# Shaping a minibinder against ribosomal protein uL18

Let's begin with the surface our binder covers: a stretch of beta sheet and its neighbouring loops on large ribosomal subunit protein uL18, where polar, charged and hydrophobic side chains sit side by side. Across it lies a helical minibinder of 70 residues.

Here is the target: MGTKESTQRRAQRVRRQIRKVAGERPRLSVHRTSKNIYVQVIDDAKGHTIAAASTLEKDLKGSLKTGADTAAAAAIGKLIAERATKAGVKEVVFDRGPYIYHGRVKALAEAAREGGLSF

And our starting binder: QSLLEKLMRKIAEFGEKHGLEEEADKAMFKIVQKRVELAEKGLSPEISRKLELDFMRQQMQKLEELAENQ

Backbone model:
């Protein structure tokens, strides 16, 4: 049951802190691969995804040159903001994961704010 | 990180370890697509979570089978 001691205990403490801050707000979670970007707006209290977006979606593939640059990250940020807003979510906690806040992650976050998400 | 995020990382790591990065990327895409579809159906959270977990297990199982057949 996830028993790697110090790493898992640290991760649980961080998750408890995030839940405490986001008890009223969903979490905007970012996952990158070498070729693509995935984002989700997650309601941790209910344990489900409210909205999601990915650079692999057919509607986006036709308009993007690549899934791995800052333009793609901005497109995903705008799209997730649109979808979250339609689902009634405006305020989120931004969870950049293990990534440094620059480049693609920063472009995604800035586009999400421009699209109407508050964080 | 949620259970979903942990599983997404496991899928990515499995793909990298076994030279199946493209297949792992496709699996992660299918999982995200499935979560969007389930969110749109208006199912109870309990049912939606069960269907989601079942689908994720299926995706990981497919990757494991591909690695065994290399």
């Amino acid at each position: 049951m996830g028993t790697k001691e110090s790493t898992q205990r640290r991760a649980q403490r961080v998750r408890r802190q995030i839940r405490k801050v986001a008890g009223e707000r969903p979490r905007l979670s970012v996952h990158r691969t070498s070729k693509n970007i995935y984002v989700q707006v997650i309601d941790d209290a209910k344990g489900h995804t409210i909205a999601a977006a990915s650079t692999l979606e057919k509607d986006l593939k036709g308009s993007l040159k690549t899934g791995a640059d800052t333009a793609a990250a901005a497109a995903i940020g705008k799209l997730i903001a649109e979808r979250a807003t339609k689902a009634g979510v405006k305020e989120v906690v931004f969870d950049r994961g293990p990534y440094i806040y620059h480049g693609r992650v920063k472009a995604l976050a800035e586009a999400a704010r421009e699209g109407g998400l508050s964080f | 990180q949620s259970l979903l995020e942990k599983l997404m990382r496991k899928i990515a790591e499995f793909g990298e370890k076994h030279g199946l990065e493209e297949e792992a990327d496709k699996a992660m895409f299918k999982i995200v697509q499935k979560r969007v579809e389930l969110a749109e159906k208006g199912l109870s959270p309990e049912i939606s979570r069960k269907l989601e977990l079942d689908f994720m297990r299926q995706q990981m199982q497919k990757l494991e089978e591909l690695a065994e057949n290399q």

Every structure and binding change we discuss is computed, not measured. We compare each mutant with the baseline, the best design so far, and substitutions are always in the binder.

## 1. M28R and R35Q

M28R and R35Q, both in helix 2, weaken predicted binding. In the baseline, M28 rests against target H31 and Y38, while R35 hydrogen-bonds to target Q40 and T49. The mutant cannot be placed reliably, so we cannot divide the blame, and we keep the starting design.

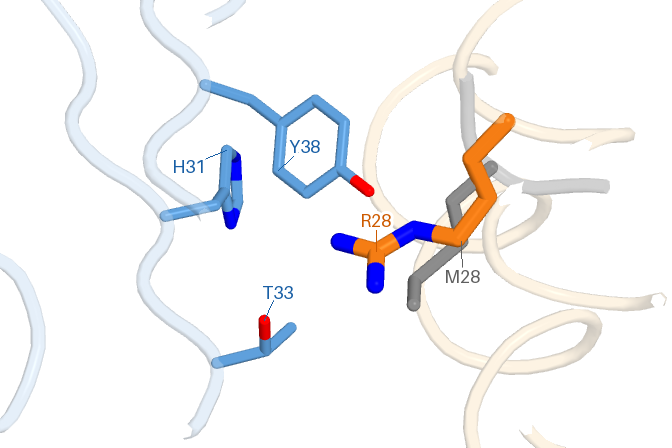
M28R near target H31, T33 and Y38, with the old side chain gray, the new one orange and target residues blue. Throughout, dashed lines are the polar contacts of just the one model drawn; the text goes by what most predictions agree on, which may be fewer bonds.

## 2. Q1E and D25N

With Q1E and D25N, predicted binding is weaker. Q1, at the binder's tip, has no lasting contact, but D25 in helix 2 hydrogen-bonds to target T33, N36 and Y38. That makes D25N the likelier cause, though the mutant's position is uncertain.

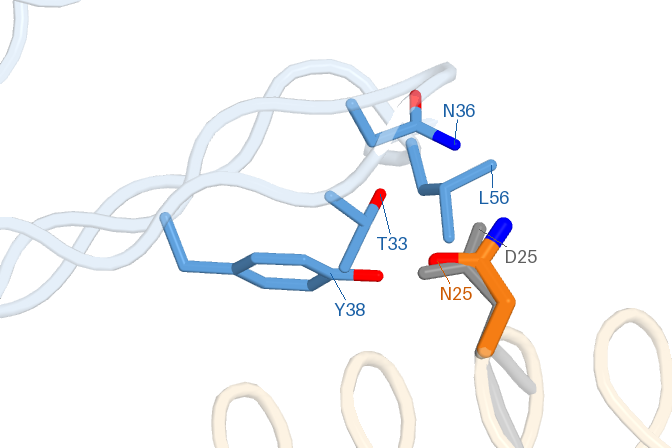
D25N laid onto the baseline pose, beside target T33, N36 and Y38.

## 3. E5R and F29M

Pairing E5R with F29M gives weaker predicted binding. E5, in helix 1, forms a salt bridge with target R27, and F29, in helix 2, lies against target S54, L56 and E57. An arginine facing R27 may be repelled, but we have no trustworthy structure to check.

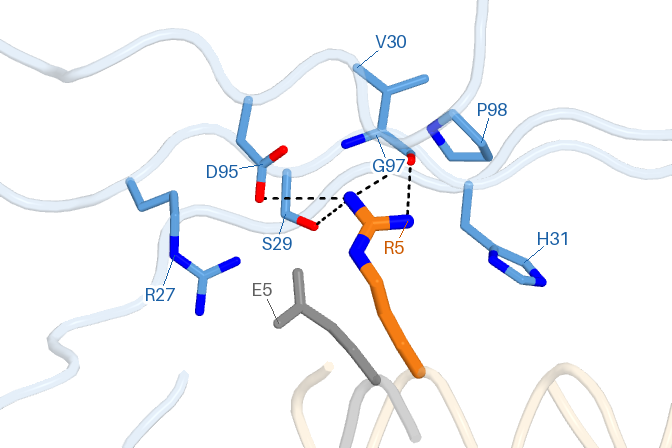
E5R among target R27, S29, H31 and D95.

## 4. E5D and S48A

E5D and S48A make predicted binding much stronger, and both enter the baseline. The shorter aspartate keeps the salt bridge to target R27 and the hydrogen bond to S29, but leaves target I42 to pack against and hydrogen-bond with H31. Position 48, in helix 3, has no stable contact before or after. We suspect the aspartate, although this pair alone cannot prove it.

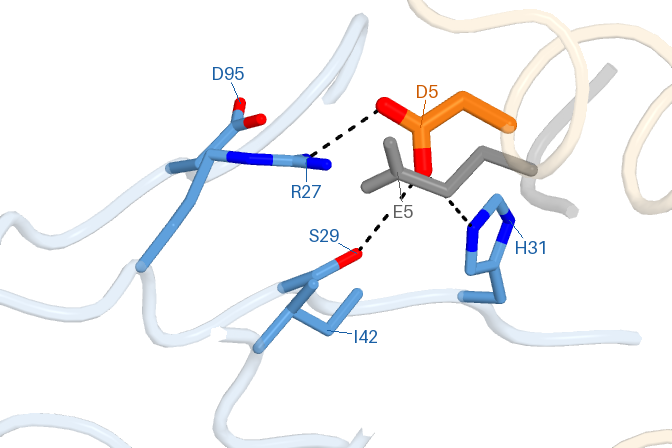
E5D with target R27, S29, H31 and I42.

## 5. V32H and V36M

Next come V32H and V36M in helix 2, and predicted binding falls sharply. The valines lie against target Q40 and T49, respectively. H32 instead reaches target A52, A53 and S54 and hydrogen-bonds to E57, while M36 only grazes the surface. Elsewhere, binder D5 and D25 lose some packing, so the bulkier pair may disturb the fit.

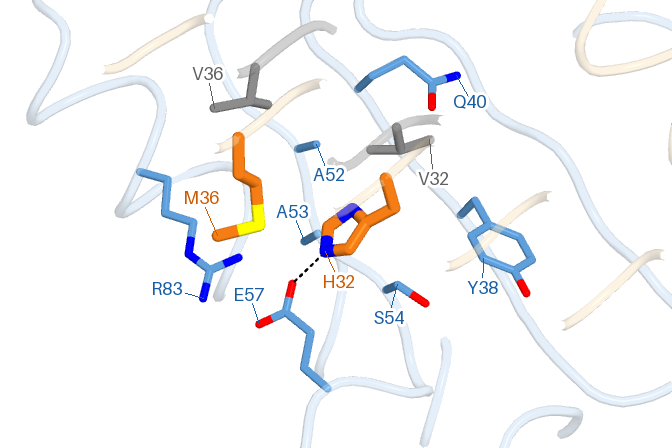
V32H and V36M near target Q40, A52, E57 and R83.

## 6. K26F

K26F alone leaves predicted binding weaker. This helix 2 lysine just brushes target L56, and the phenylalanine finds no steady partner. The binder shifts, gaining contacts through helix 1 while its V32 and V36 lose their packing on target Q40 and T49. The cost may lie in that shift.

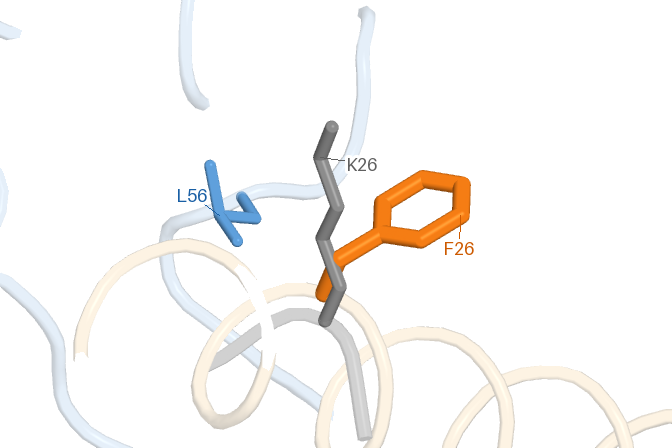
K26F beside target L56.

## 7. E21L and D25N

For E21L with D25N, predicted binding is far weaker. E21, in helix 2, hardly reaches target S34, whereas D25 is hydrogen-bonded to target T33, N36 and Y38. No dependable arrangement emerges, and suspicion again falls on D25N.

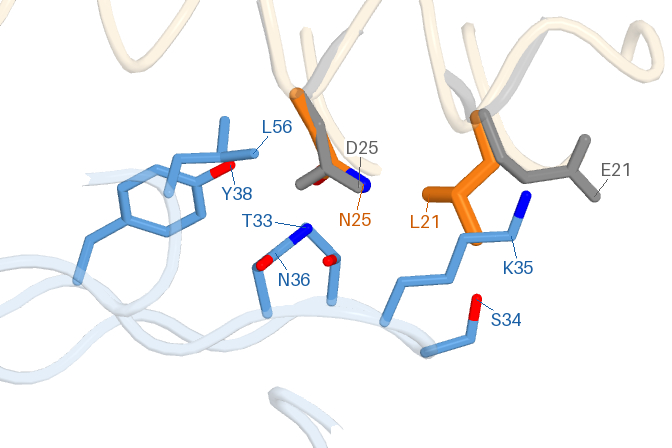
E21L and D25N overlaid on the baseline pose, near target T33, S34, N36 and Y38.

## 8. D5S and F29W

Together, D5S and F29W reduce predicted binding. Tryptophan keeps the phenylalanine's partners and adds target Y38, A52 and A53. Serine, however, gives up the aspartate's links to target R27, S29 and H31. The wider packing apparently does not make up for that loss.

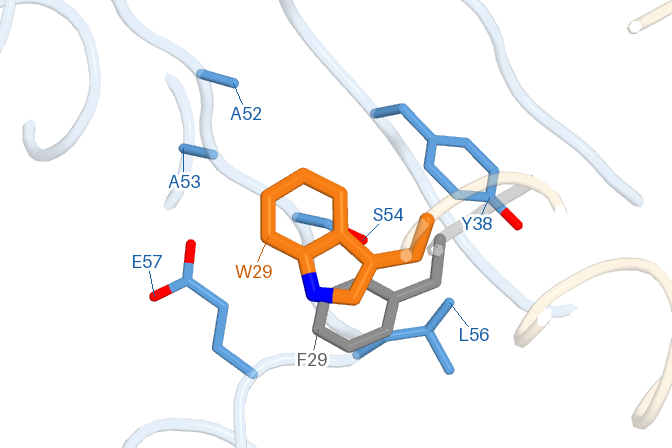
F29W with target Y38, A52, A53, S54, L56 and E57.

## 9. R35G and P45L

R35G plus P45L weakens predicted binding greatly. L45, in helix 3, settles against target K46 and H48, where proline only skims K46. But glycine loses the arginine's hydrogen bonds to target Q40 and T49, and may also loosen helix 2.

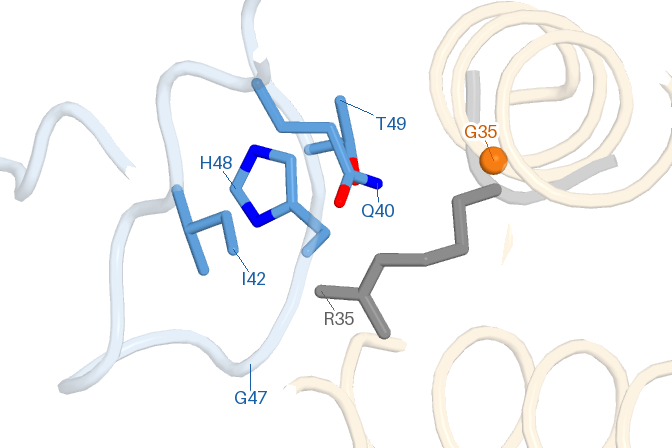
R35G near target Q40, H48 and T49.

## 10. D25L and F29L

With D25L and F29L, we see much weaker predicted binding. Leucine's side chain cannot reproduce the hydrogen bonds from binder D25 to target T33, N36 and Y38, while position 29 at least stays hydrophobic. Without a reliable complex, we cannot separate their effects.

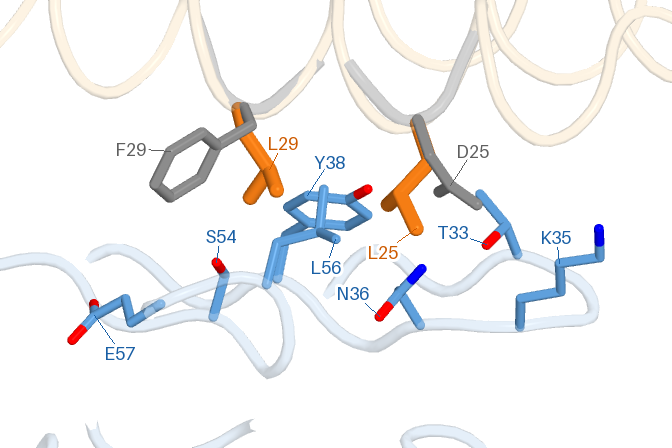
D25L and F29L superimposed on the baseline pose, with target T33, Y38, L56 and E57.

## 11. D25N

Now take D25N by itself: predicted binding is far weaker, and the binder has no convincing placement. Asparagine is about the size of aspartate, but drops the charge and turns an acceptor oxygen into a donor group. The target's T33, N36 and Y38 therefore seem to need the carboxylate itself.

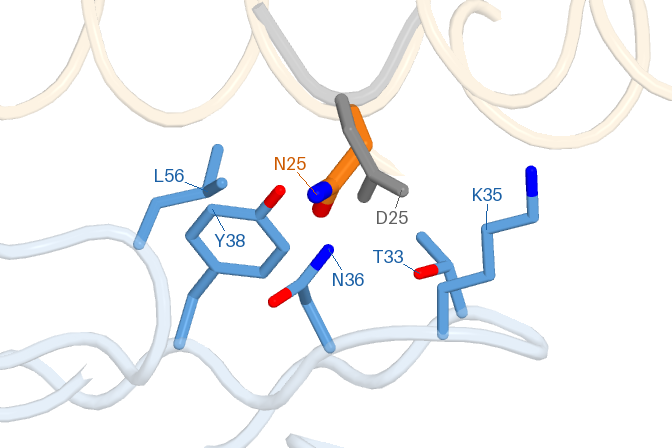
D25N placed on the baseline pose, facing target T33, N36 and Y38.

## 12. M28L

M28L strengthens predicted binding and joins the baseline. Methionine touches target T33 and Y38, while leucine keeps only Y38, and binder D5 loses its hydrogen bond to target S29. The contacts do not explain the gain; perhaps the less flexible leucine is easier to hold in place.

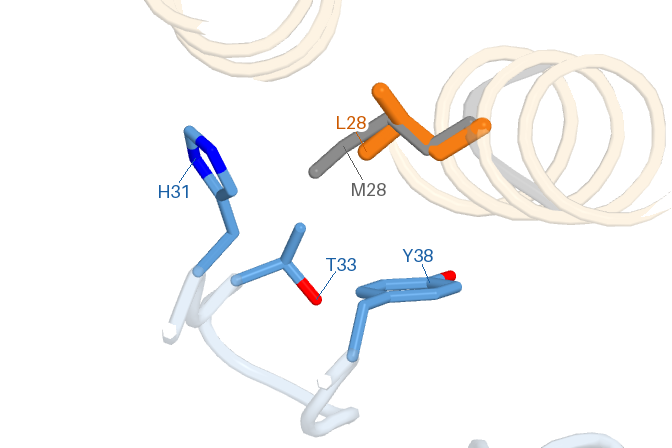
M28L beside target H31, T33 and Y38.

## 13. D5E

D5E restores the original glutamate, and predicted binding drops steeply. The salt bridge to target R27 survives, but the longer side chain exchanges target H31 for S29 and I42. This isolates position 5: with charge unchanged, length matters, probably because aspartate sits better against H31.

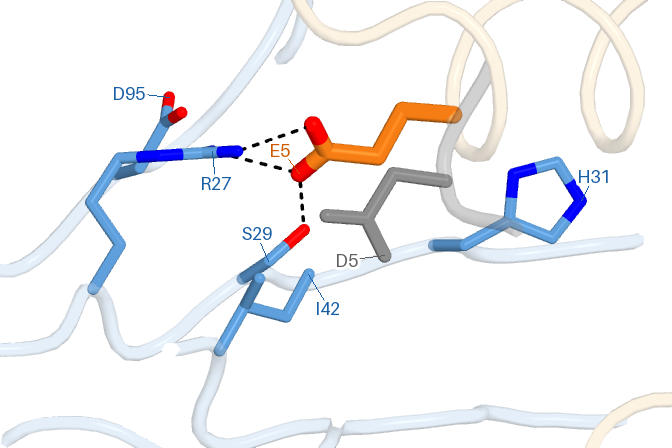
D5E among target R27, S29, H31 and I42.

## 14. D5K

D5K yields much weaker predicted binding. The aspartate that pairs with target R27 and hydrogen-bonds to H31 becomes a positive residue, and the binder's placement turns uncertain. Although the target's acidic D95 is nearby, matching R27 appears to matter more.

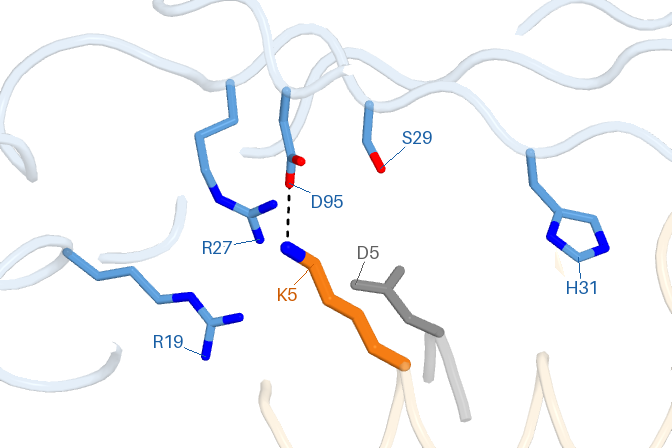
D5K with target R27, H31 and D95.

## 15. F29I and V32H

Combine F29I with V32H, and predicted binding is far weaker. In the baseline, F29 covers target L56 and E57, and V32 meets target Q40. The mutant offers no reliable contacts to compare. Both mutants carrying V32H fare badly, but neither tests it alone.

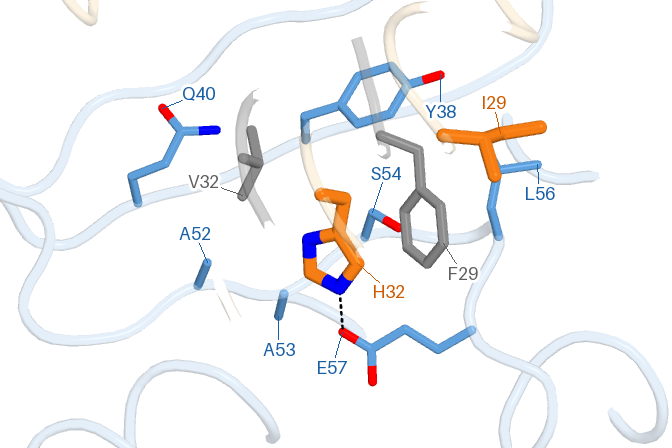
F29I and V32H near target Q40, A52, L56 and E57.

## 16. R35Q and R49H

R35Q and R49H bring stronger predicted binding, so we carry both forward. Q35 keeps the hydrogen bond to target Q40, loses the one to T49, and packs against both and A52. In helix 3, where R49 by now has no steady partner, H49 touches target G47 and hydrogen-bonds to its backbone. Either substitution, or both, could supply the gain.

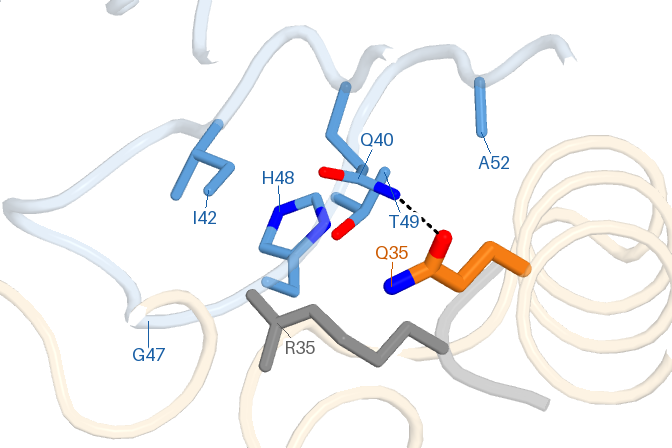
R35Q with target Q40, T49 and A52.

## 17. F29L and V36Q

With F29L and V36Q, predicted binding is stronger, and the pair enters the baseline. Leucine preserves the packing on target L56 and E57. Where valine simply rests on target A52, glutamine hydrogen-bonds to that residue's backbone and reaches target R83. Binder A39 also gains contact with target I50. The new hydrogen bond plausibly helps, though it is not tested separately.

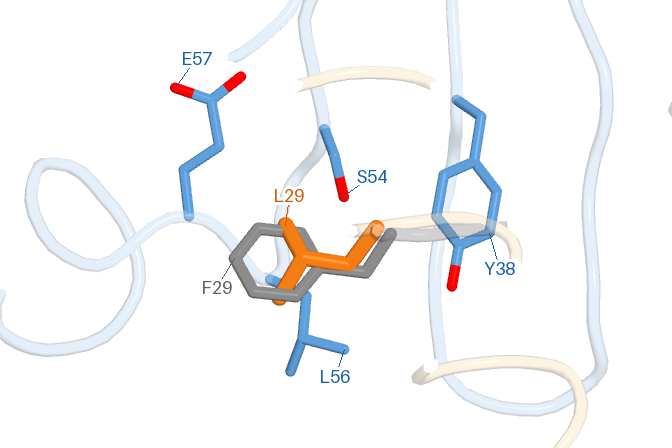
F29L beside target S54, L56 and E57.

## 18. D25L

D25L on its own makes predicted binding much weaker. A hydrophobic side chain replaces the one that hydrogen-bonds to target T33 and Y38, and no credible pose remains. As with asparagine, losing the carboxylate is the likely cause.

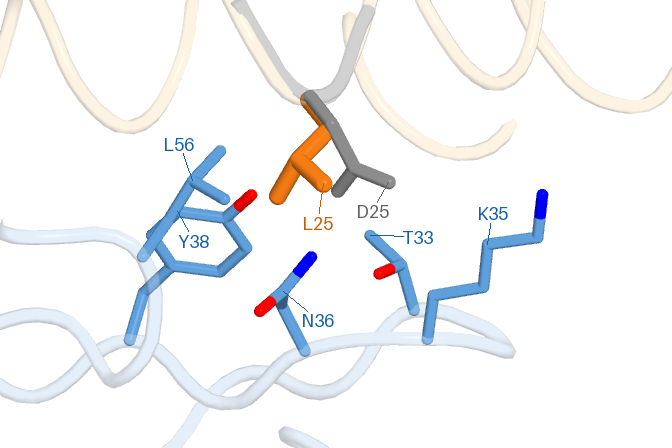
D25L mapped onto the baseline pose, near target T33, N36 and Y38.

## What this target wants from a binder

Our best design is mutant 17, which carries E5D, M28L, F29L, R35Q, V36Q, S48A and R49H. Its modelled interface is confident, and its predicted binding is far stronger than at the start.

Its sequence is: QSLLDKLMRKIAEFGEKHGLEEEADKALLKIVQKQQELAEKGLSPEIAHKLELDFMRQQMQKLEELAENQ

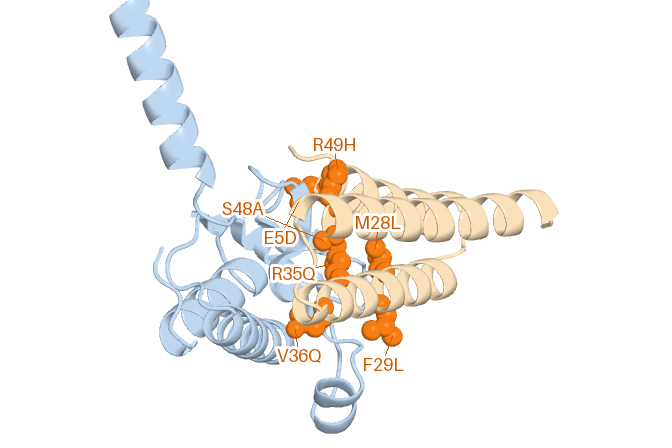
The final complex, with the target pale blue, the binder pale orange and side chains that differ from the start as orange spheres.

Above all, the predictions favor aspartate at binder positions 5 and 25. The first meets target R27, S29 and H31, and the second meets target T33 and Y38. Single substitutions support both choices.

Around these anchors, the best design uses hydrophobic side chains of moderate size: L4 on target I42 and H48, M8, L28 and V32 around target Y38, and L29 on target L56 and E57. Further along, the predictions favor polar residues that both pack and hydrogen-bond: Q35 to target Q40, and Q36 and H49 to the target backbone at A52 and G47. Our evidence for those comes from paired substitutions.

They argue against glutamate or lysine at binder position 5, asparagine or leucine at 25, and phenylalanine at 26. Less certainly, they disfavor histidine at 32, glycine at 35 and methionine at 36. On this surface, predicted binding seems to depend more on well-placed polar groups than on added bulk.